Engineer: The surface our minibinder covers is a patch of strands and loops on the S-Ena type endospore appendage from Bacillaceae.

The target sequence is MSRSKSLFQEDHPLCEKRRPHQSKGELVEENICGVFRIDPLLNPYAPIWEAVGDIGPVSGTLSIYYDGGVCEEVEVLIDHCHEPAFYVPEGNTRTRTYQQLCKVTIVARDRRKETGSIQHPHGHKKHSVCTGRYCLTIYYHVKGYKKKSHKKQDCVNKDCHGGC

The starting binder is MKKKYKLVSMRVYPKPSKKLLKKIKDFISENPSNILDKEFLKKYGIKAAIVHRDQDDNEVIVIIIFDKGDRQYVARVRLEEID

Analyst: Every structure and outcome here is predicted; none is measured. The binder's second strand pairs with the target's backbone around I48 to V52, while its fourth strand meets target K143. Edits name binder residues, and each step builds on the running best.

Engineer: True or false: Y13K, K47E and D54I together strengthen binding.

Analyst: False; predicted binding gets weaker. Binder K47 hydrogen-bonds to target D54, whereas glutamate only grazes it, perhaps through charge repulsion. Binder position 54 also leaves target V35 and the pose shifts, so blame is hard to assign.

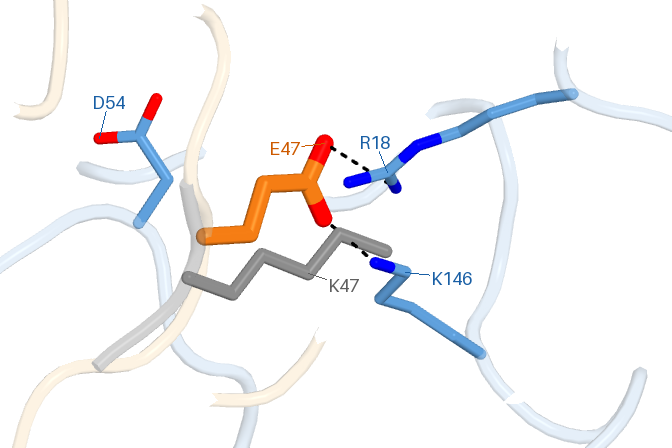
K47E near target R18, D54 and K146, with the old binder overlaid on the new pose (old side chain gray, new orange, target residues blue). In every panel, a dashed line is a polar contact in that particular model; the text goes by what most predictions agree on, which may be fewer bonds.

Engineer: Do A48I, Q55G and I63L reduce binding?

Analyst: Yes, sharply, in the prediction, and no reliable pose emerges. Binder A48 pairs with target V52's backbone, where a branched side chain may not fit, but the other edits could also matter.

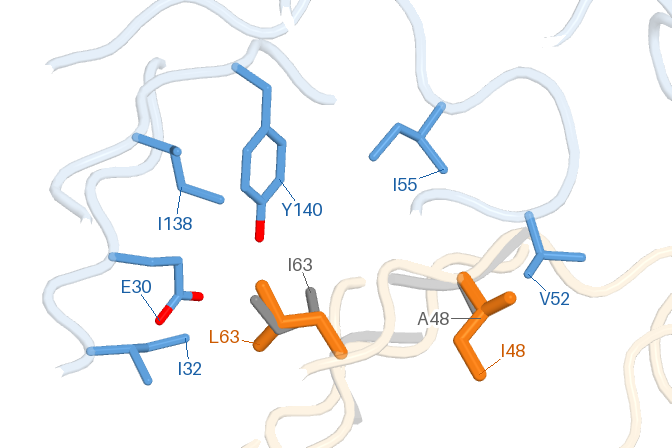
A48I and I63L, overlaid on the earlier pose, near target E30, I32, V52 and I55.

Engineer: Does Y44K bind more tightly than the running best?

Analyst: No, about as tightly in the model. The helix 3 tyrosine only brushes target F8, and lysine finds no lasting partner, so little seems at stake. The starting design stays.

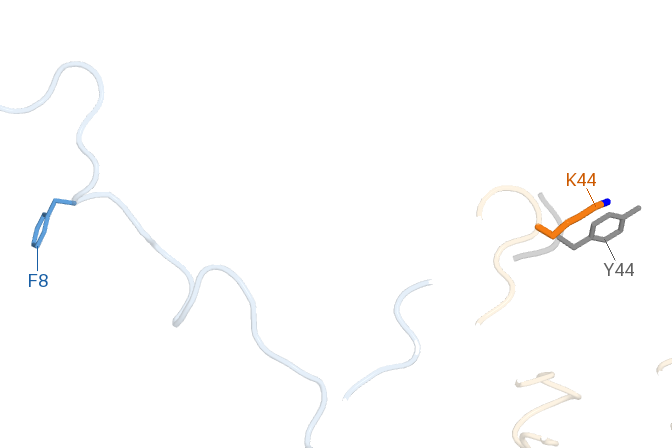
Y44K beside target F8.

Engineer: Compared with the running best, does I50L with Q72E have improved binding?

Analyst: Yes, predicted binding improves, and both edits carry forward. As the pose shifts, binder position 50 trades a backbone bond with target E50 for hydrophobic packing against target A51, I55 and Y140. Binder E72 keeps glutamine's bonds to target K143, and its charge may suit that lysine. Either edit could be responsible.

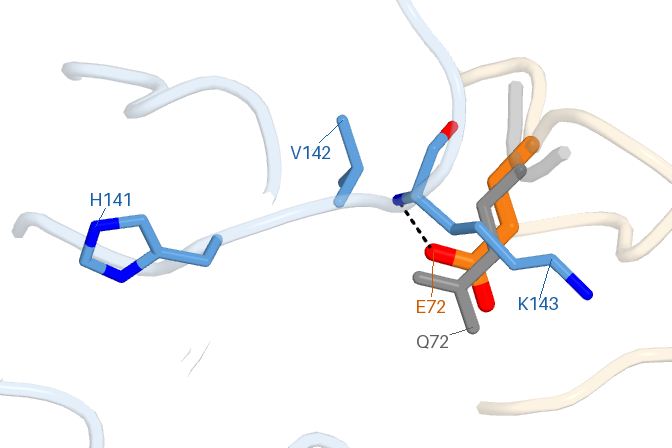
Q72E beside target H141, V142 and K143.

Engineer: How does G69D affect the thermodynamic favourability of binding?

Analyst: Computed favourability drops steeply, with no credible pose. Binder G69 sits in a loop, hydrogen-bonding through its backbone to target K143. Aspartate may distort that loop despite its complementary charge.

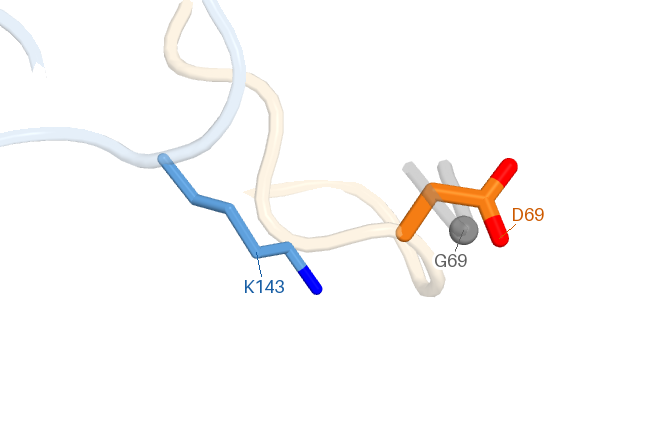
G69D, overlaid on the earlier pose, near target K143.

Engineer: True or false: G69Q strengthens binding.

Analyst: False; predicted binding gets far weaker, again without a dependable pose. Since neutral and acidic replacements both fail, the loop probably needs glycine's small size or backbone freedom.

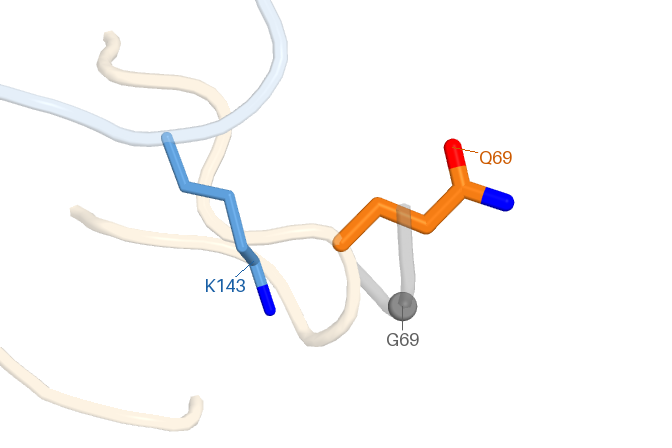
G69Q, overlaid on the earlier pose, near target K143.

Engineer: Do K38I and E72L reduce binding?

Analyst: Yes, modelled binding falls greatly. Binder I38 still touches target V52 and adds G53. But the pose moves, and binder L72 retains only target V142, losing the hydrogen bonds to K143. That is a plausible cause, though not isolated.

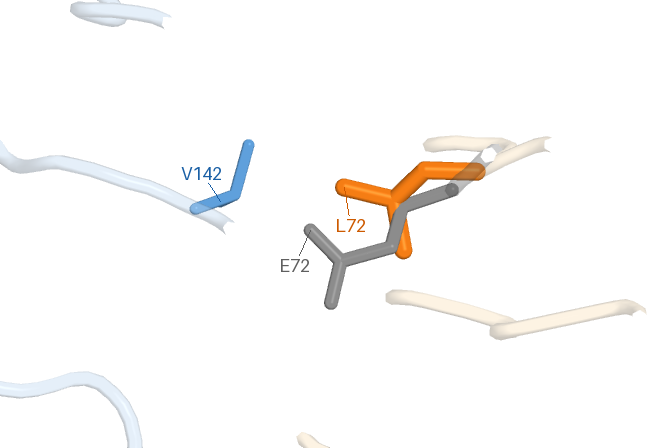
E72L near target V142, with the old binder overlaid on the new pose.

Engineer: Does E72Y bind more tightly than the running best?

Analyst: No, far less tightly by prediction. Tyrosine rests against target V142 and K143 but loses the hydrogen bonds, and binder D67 loses its salt bridge to that lysine as the pose shifts. Hydrophobic contact seems a poor substitute for this polar attachment.

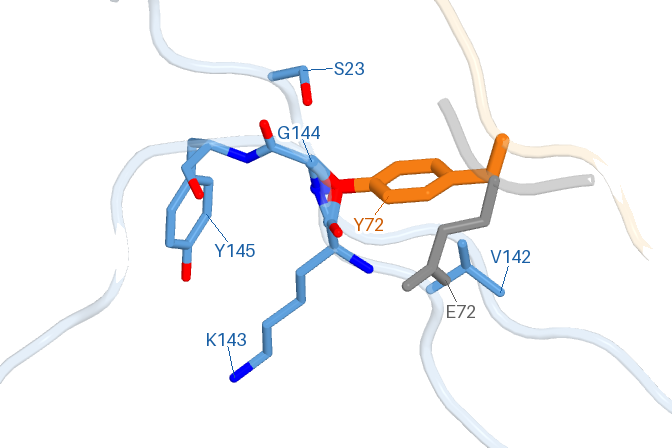
E72Y near target V142, K143 and Y145, with the old binder overlaid on the new pose.

Engineer: Is binding improved with A48E and R76P?

Analyst: No, predicted binding declines severely, leaving no trustworthy pose. Binder A48 nestles against target G53 and I55, an awkward spot for a charge. Proline removes binder R76's salt bridge to target E30 and may disrupt strand 4. Either might suffice.

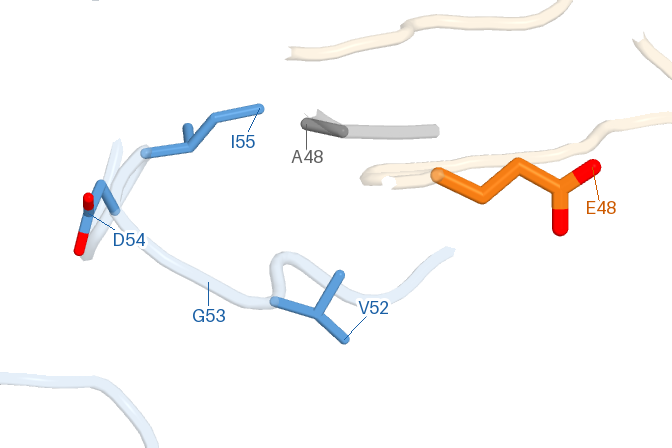
A48E beside target V52, G53, D54 and I55.

Engineer: What do K38M, L50E and H52F do to the favourability of binding?

Analyst: It goes far down in the model, and the pose is unresolved. Binder L50E puts charge against hydrophobic target A51, I55 and Y140, while phenylalanine cannot make binder H52's side-chain bond to target Y134. Their shares, and that of K38M beside target V52, are unknown.

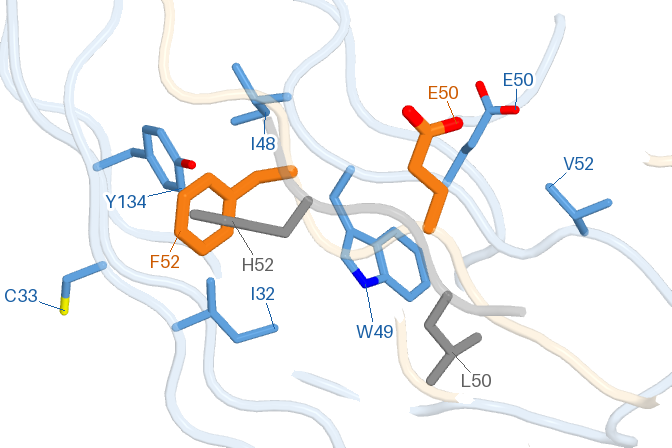
H52F and L50E, overlaid on the earlier pose, near target I32, W49 and Y134.

Engineer: True or false: H52G strengthens binding.

Analyst: True, predicted binding improves, making this the running best. The histidine lies against target I32 and Y134, bonding to the latter. Glycine instead uses its backbone to bond with target I48 and Y134, and binder K38 regains a salt bridge to target E50. Removing bulk probably lets the strands settle together.

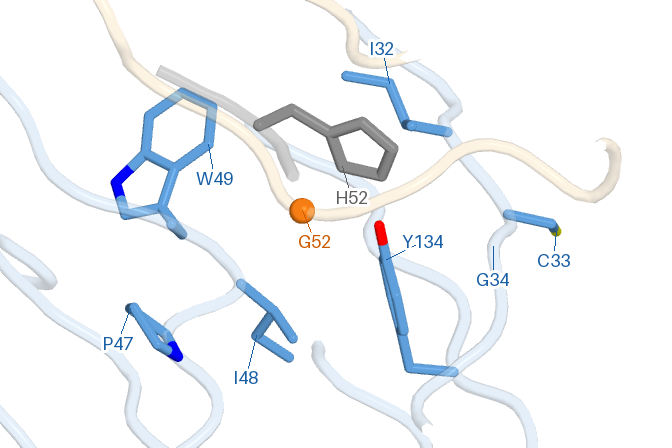
H52G beside target I32, I48, W49 and Y134.

Engineer: Do I35L, V51I and I63S reduce binding?

Analyst: No, they increase it in the prediction, and all carry forward. In a shifted pose, binder position 51 moves from target I32 and W49 to pair with target E50's backbone. Binder S63 replaces packing against target E30 and W49 with a hydrogen bond to E30, a sensible match for an acid. Binder position 35 makes no lasting target contact either way. No edit earns sole credit.

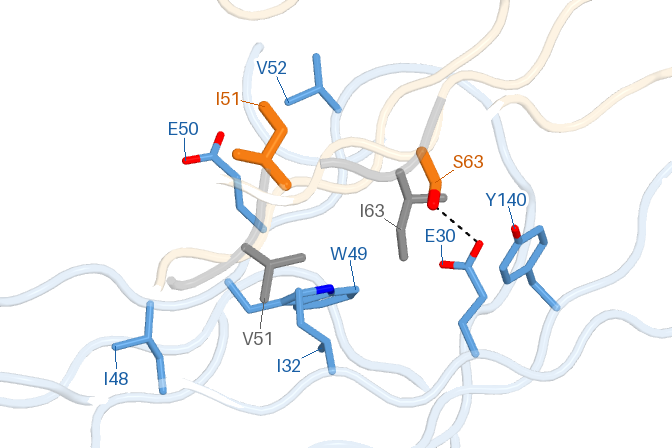
V51I and I63S near target E30, I32, W49 and E50.

Engineer: Does the variant with L41F, I46Y and S63N bind more tightly?

Analyst: No, less tightly, as modelled. Binder F41 gains contact with target V52 and G53, binder Y46 stays off the target, and binder N63 still bonds to target E30. Bonds to the backbone of target R37 and N31 disappear elsewhere, but the cause is unclear.

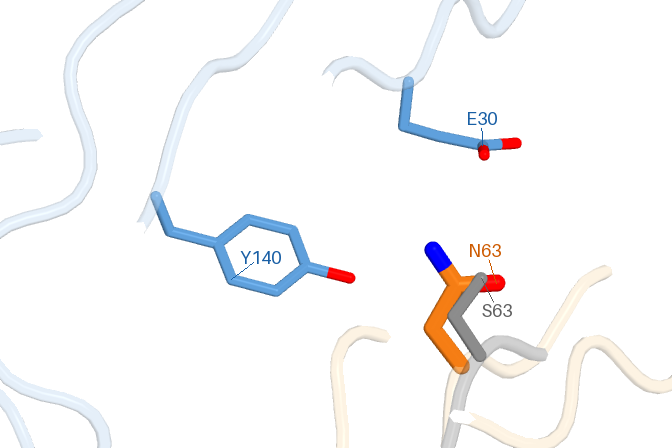
S63N beside target E30 and Y140.

Engineer: Against the running best, do L36R and V74L improve binding?

Analyst: No, predicted binding declines. Binder R36 gains a salt bridge to target E50 while binder K38 loses its own, suggesting a mere exchange. Binder L74 presses against target V28 and Y140, where valine only skims target E30, Y140 and V142.

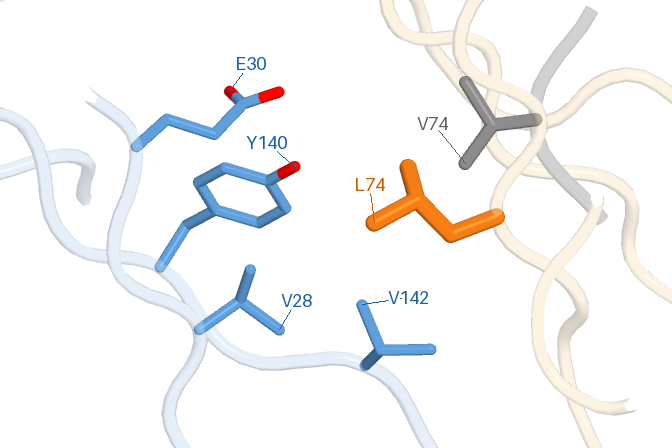
V74L among target V28, E30, Y140 and V142.

Engineer: How does V74L alone affect the favourability of binding?

Analyst: Computed favourability goes down. Leucine reaches target V28, but binder Q55 loses contact with target F36. The larger side chain may hinder seating, and valine generally suits strands better.

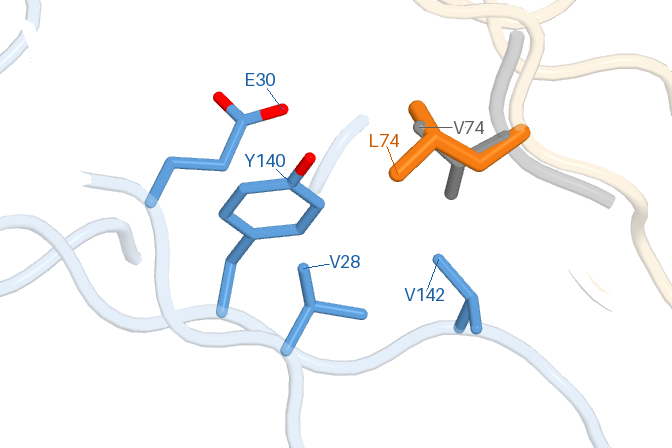
V74L alone, near target V28, E30, Y140 and V142.

Engineer: True or false: R71K strengthens binding.

Analyst: False; modelled binding weakens. Both residues lie against target G144 and Y145, but only arginine forms a salt bridge with target E26. Its longer reach and broader charged group probably matter.

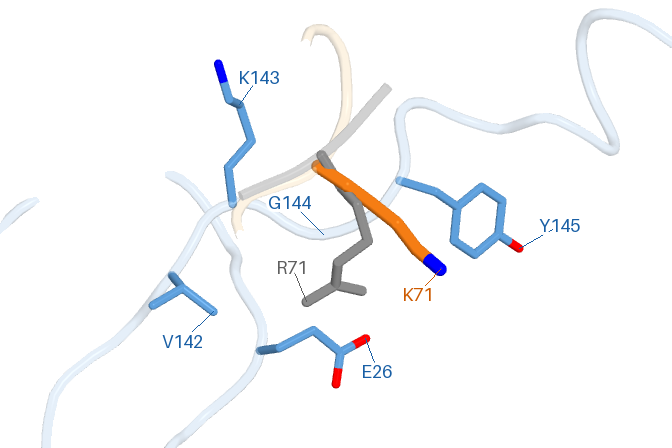
R71K near target E26, G144 and Y145.

Engineer: Do Q55N, D67P and R71L reduce binding?

Analyst: Yes, predicted binding falls. Binder N55 keeps the backbone pairing with target V35 but loses target F36 and R37. Binder P67 and L71 forfeit salt bridges to target K143 and E26 respectively, and the pose shifts. All could contribute.

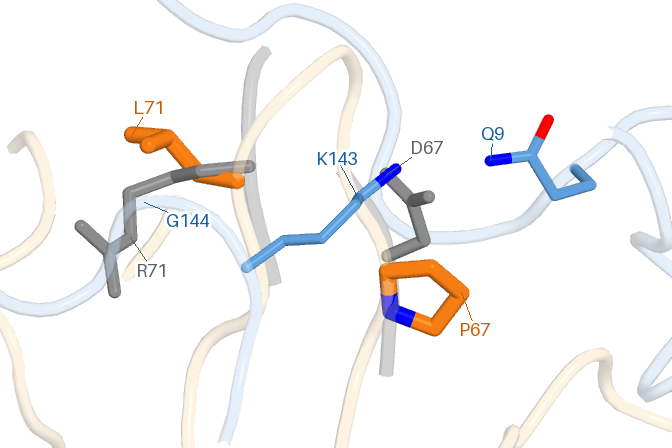
R71L and D67P near target Q9, K143 and G144, with the old binder overlaid on the new pose.

Engineer: Does the variant with Y44Q, D56E and R76H bind more tightly?

Analyst: No, about as tightly by prediction, so it is not kept. Binder position 44 remains off the target. Binder E56 loses aspartate's salt bridge to target R37, while binder position 76 swaps a hydrogen bond to target N31 for one to E30. Losses and gains may cancel.

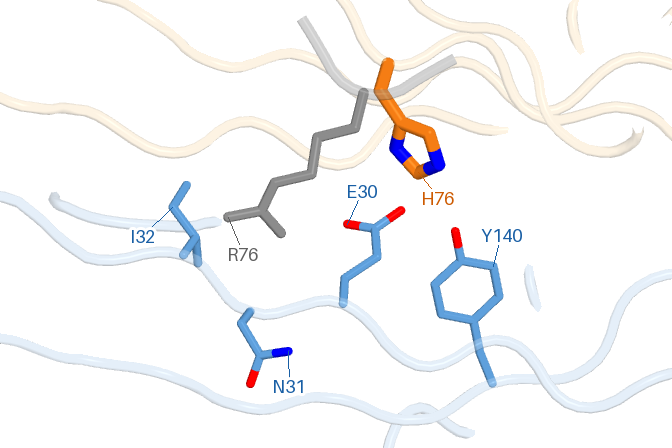
R76H beside target E30, N31, I32 and Y140.

Engineer: Which design is best overall?

Analyst: The one carrying I35L, I50L, V51I, H52G, I63S and Q72E. It is predicted to bind far better than the start, with a confidently modelled interface.

Its sequence is MKKKYKLVSMRVYPKPSKKLLKKIKDFISENPSNLLDKEFLKKYGIKAALIGRDQDDNEVIVSIIFDKGDREYVARVRLEEID

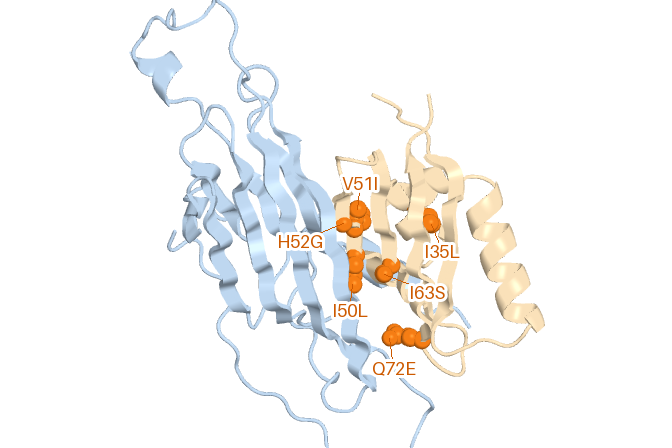
The final complex, target pale blue and binder pale orange, with changed side chains as orange spheres.

Engineer: What does this target want from a binder?

Analyst: The predictions favor backbone pairing of binder positions 47, 49, 51 and 53 with target D54, V52, E50 and I48, helped by glycine at binder 52. Small binder A48 and hydrophobic L50 and I65 gather around target I55. Binder S63 offers a polar partner to target E30, and binder Q55 holds target V35 to R37.

At the other end, they favor glycine at binder 69, arginine at 71 for target E26, and glutamate or glutamine at 72 for target K143. They argue against leucine at binder 74 and hydrophobic bulk at 72, and, less surely because those edits come in groups, against charge at 48 or 50 and proline in the strands.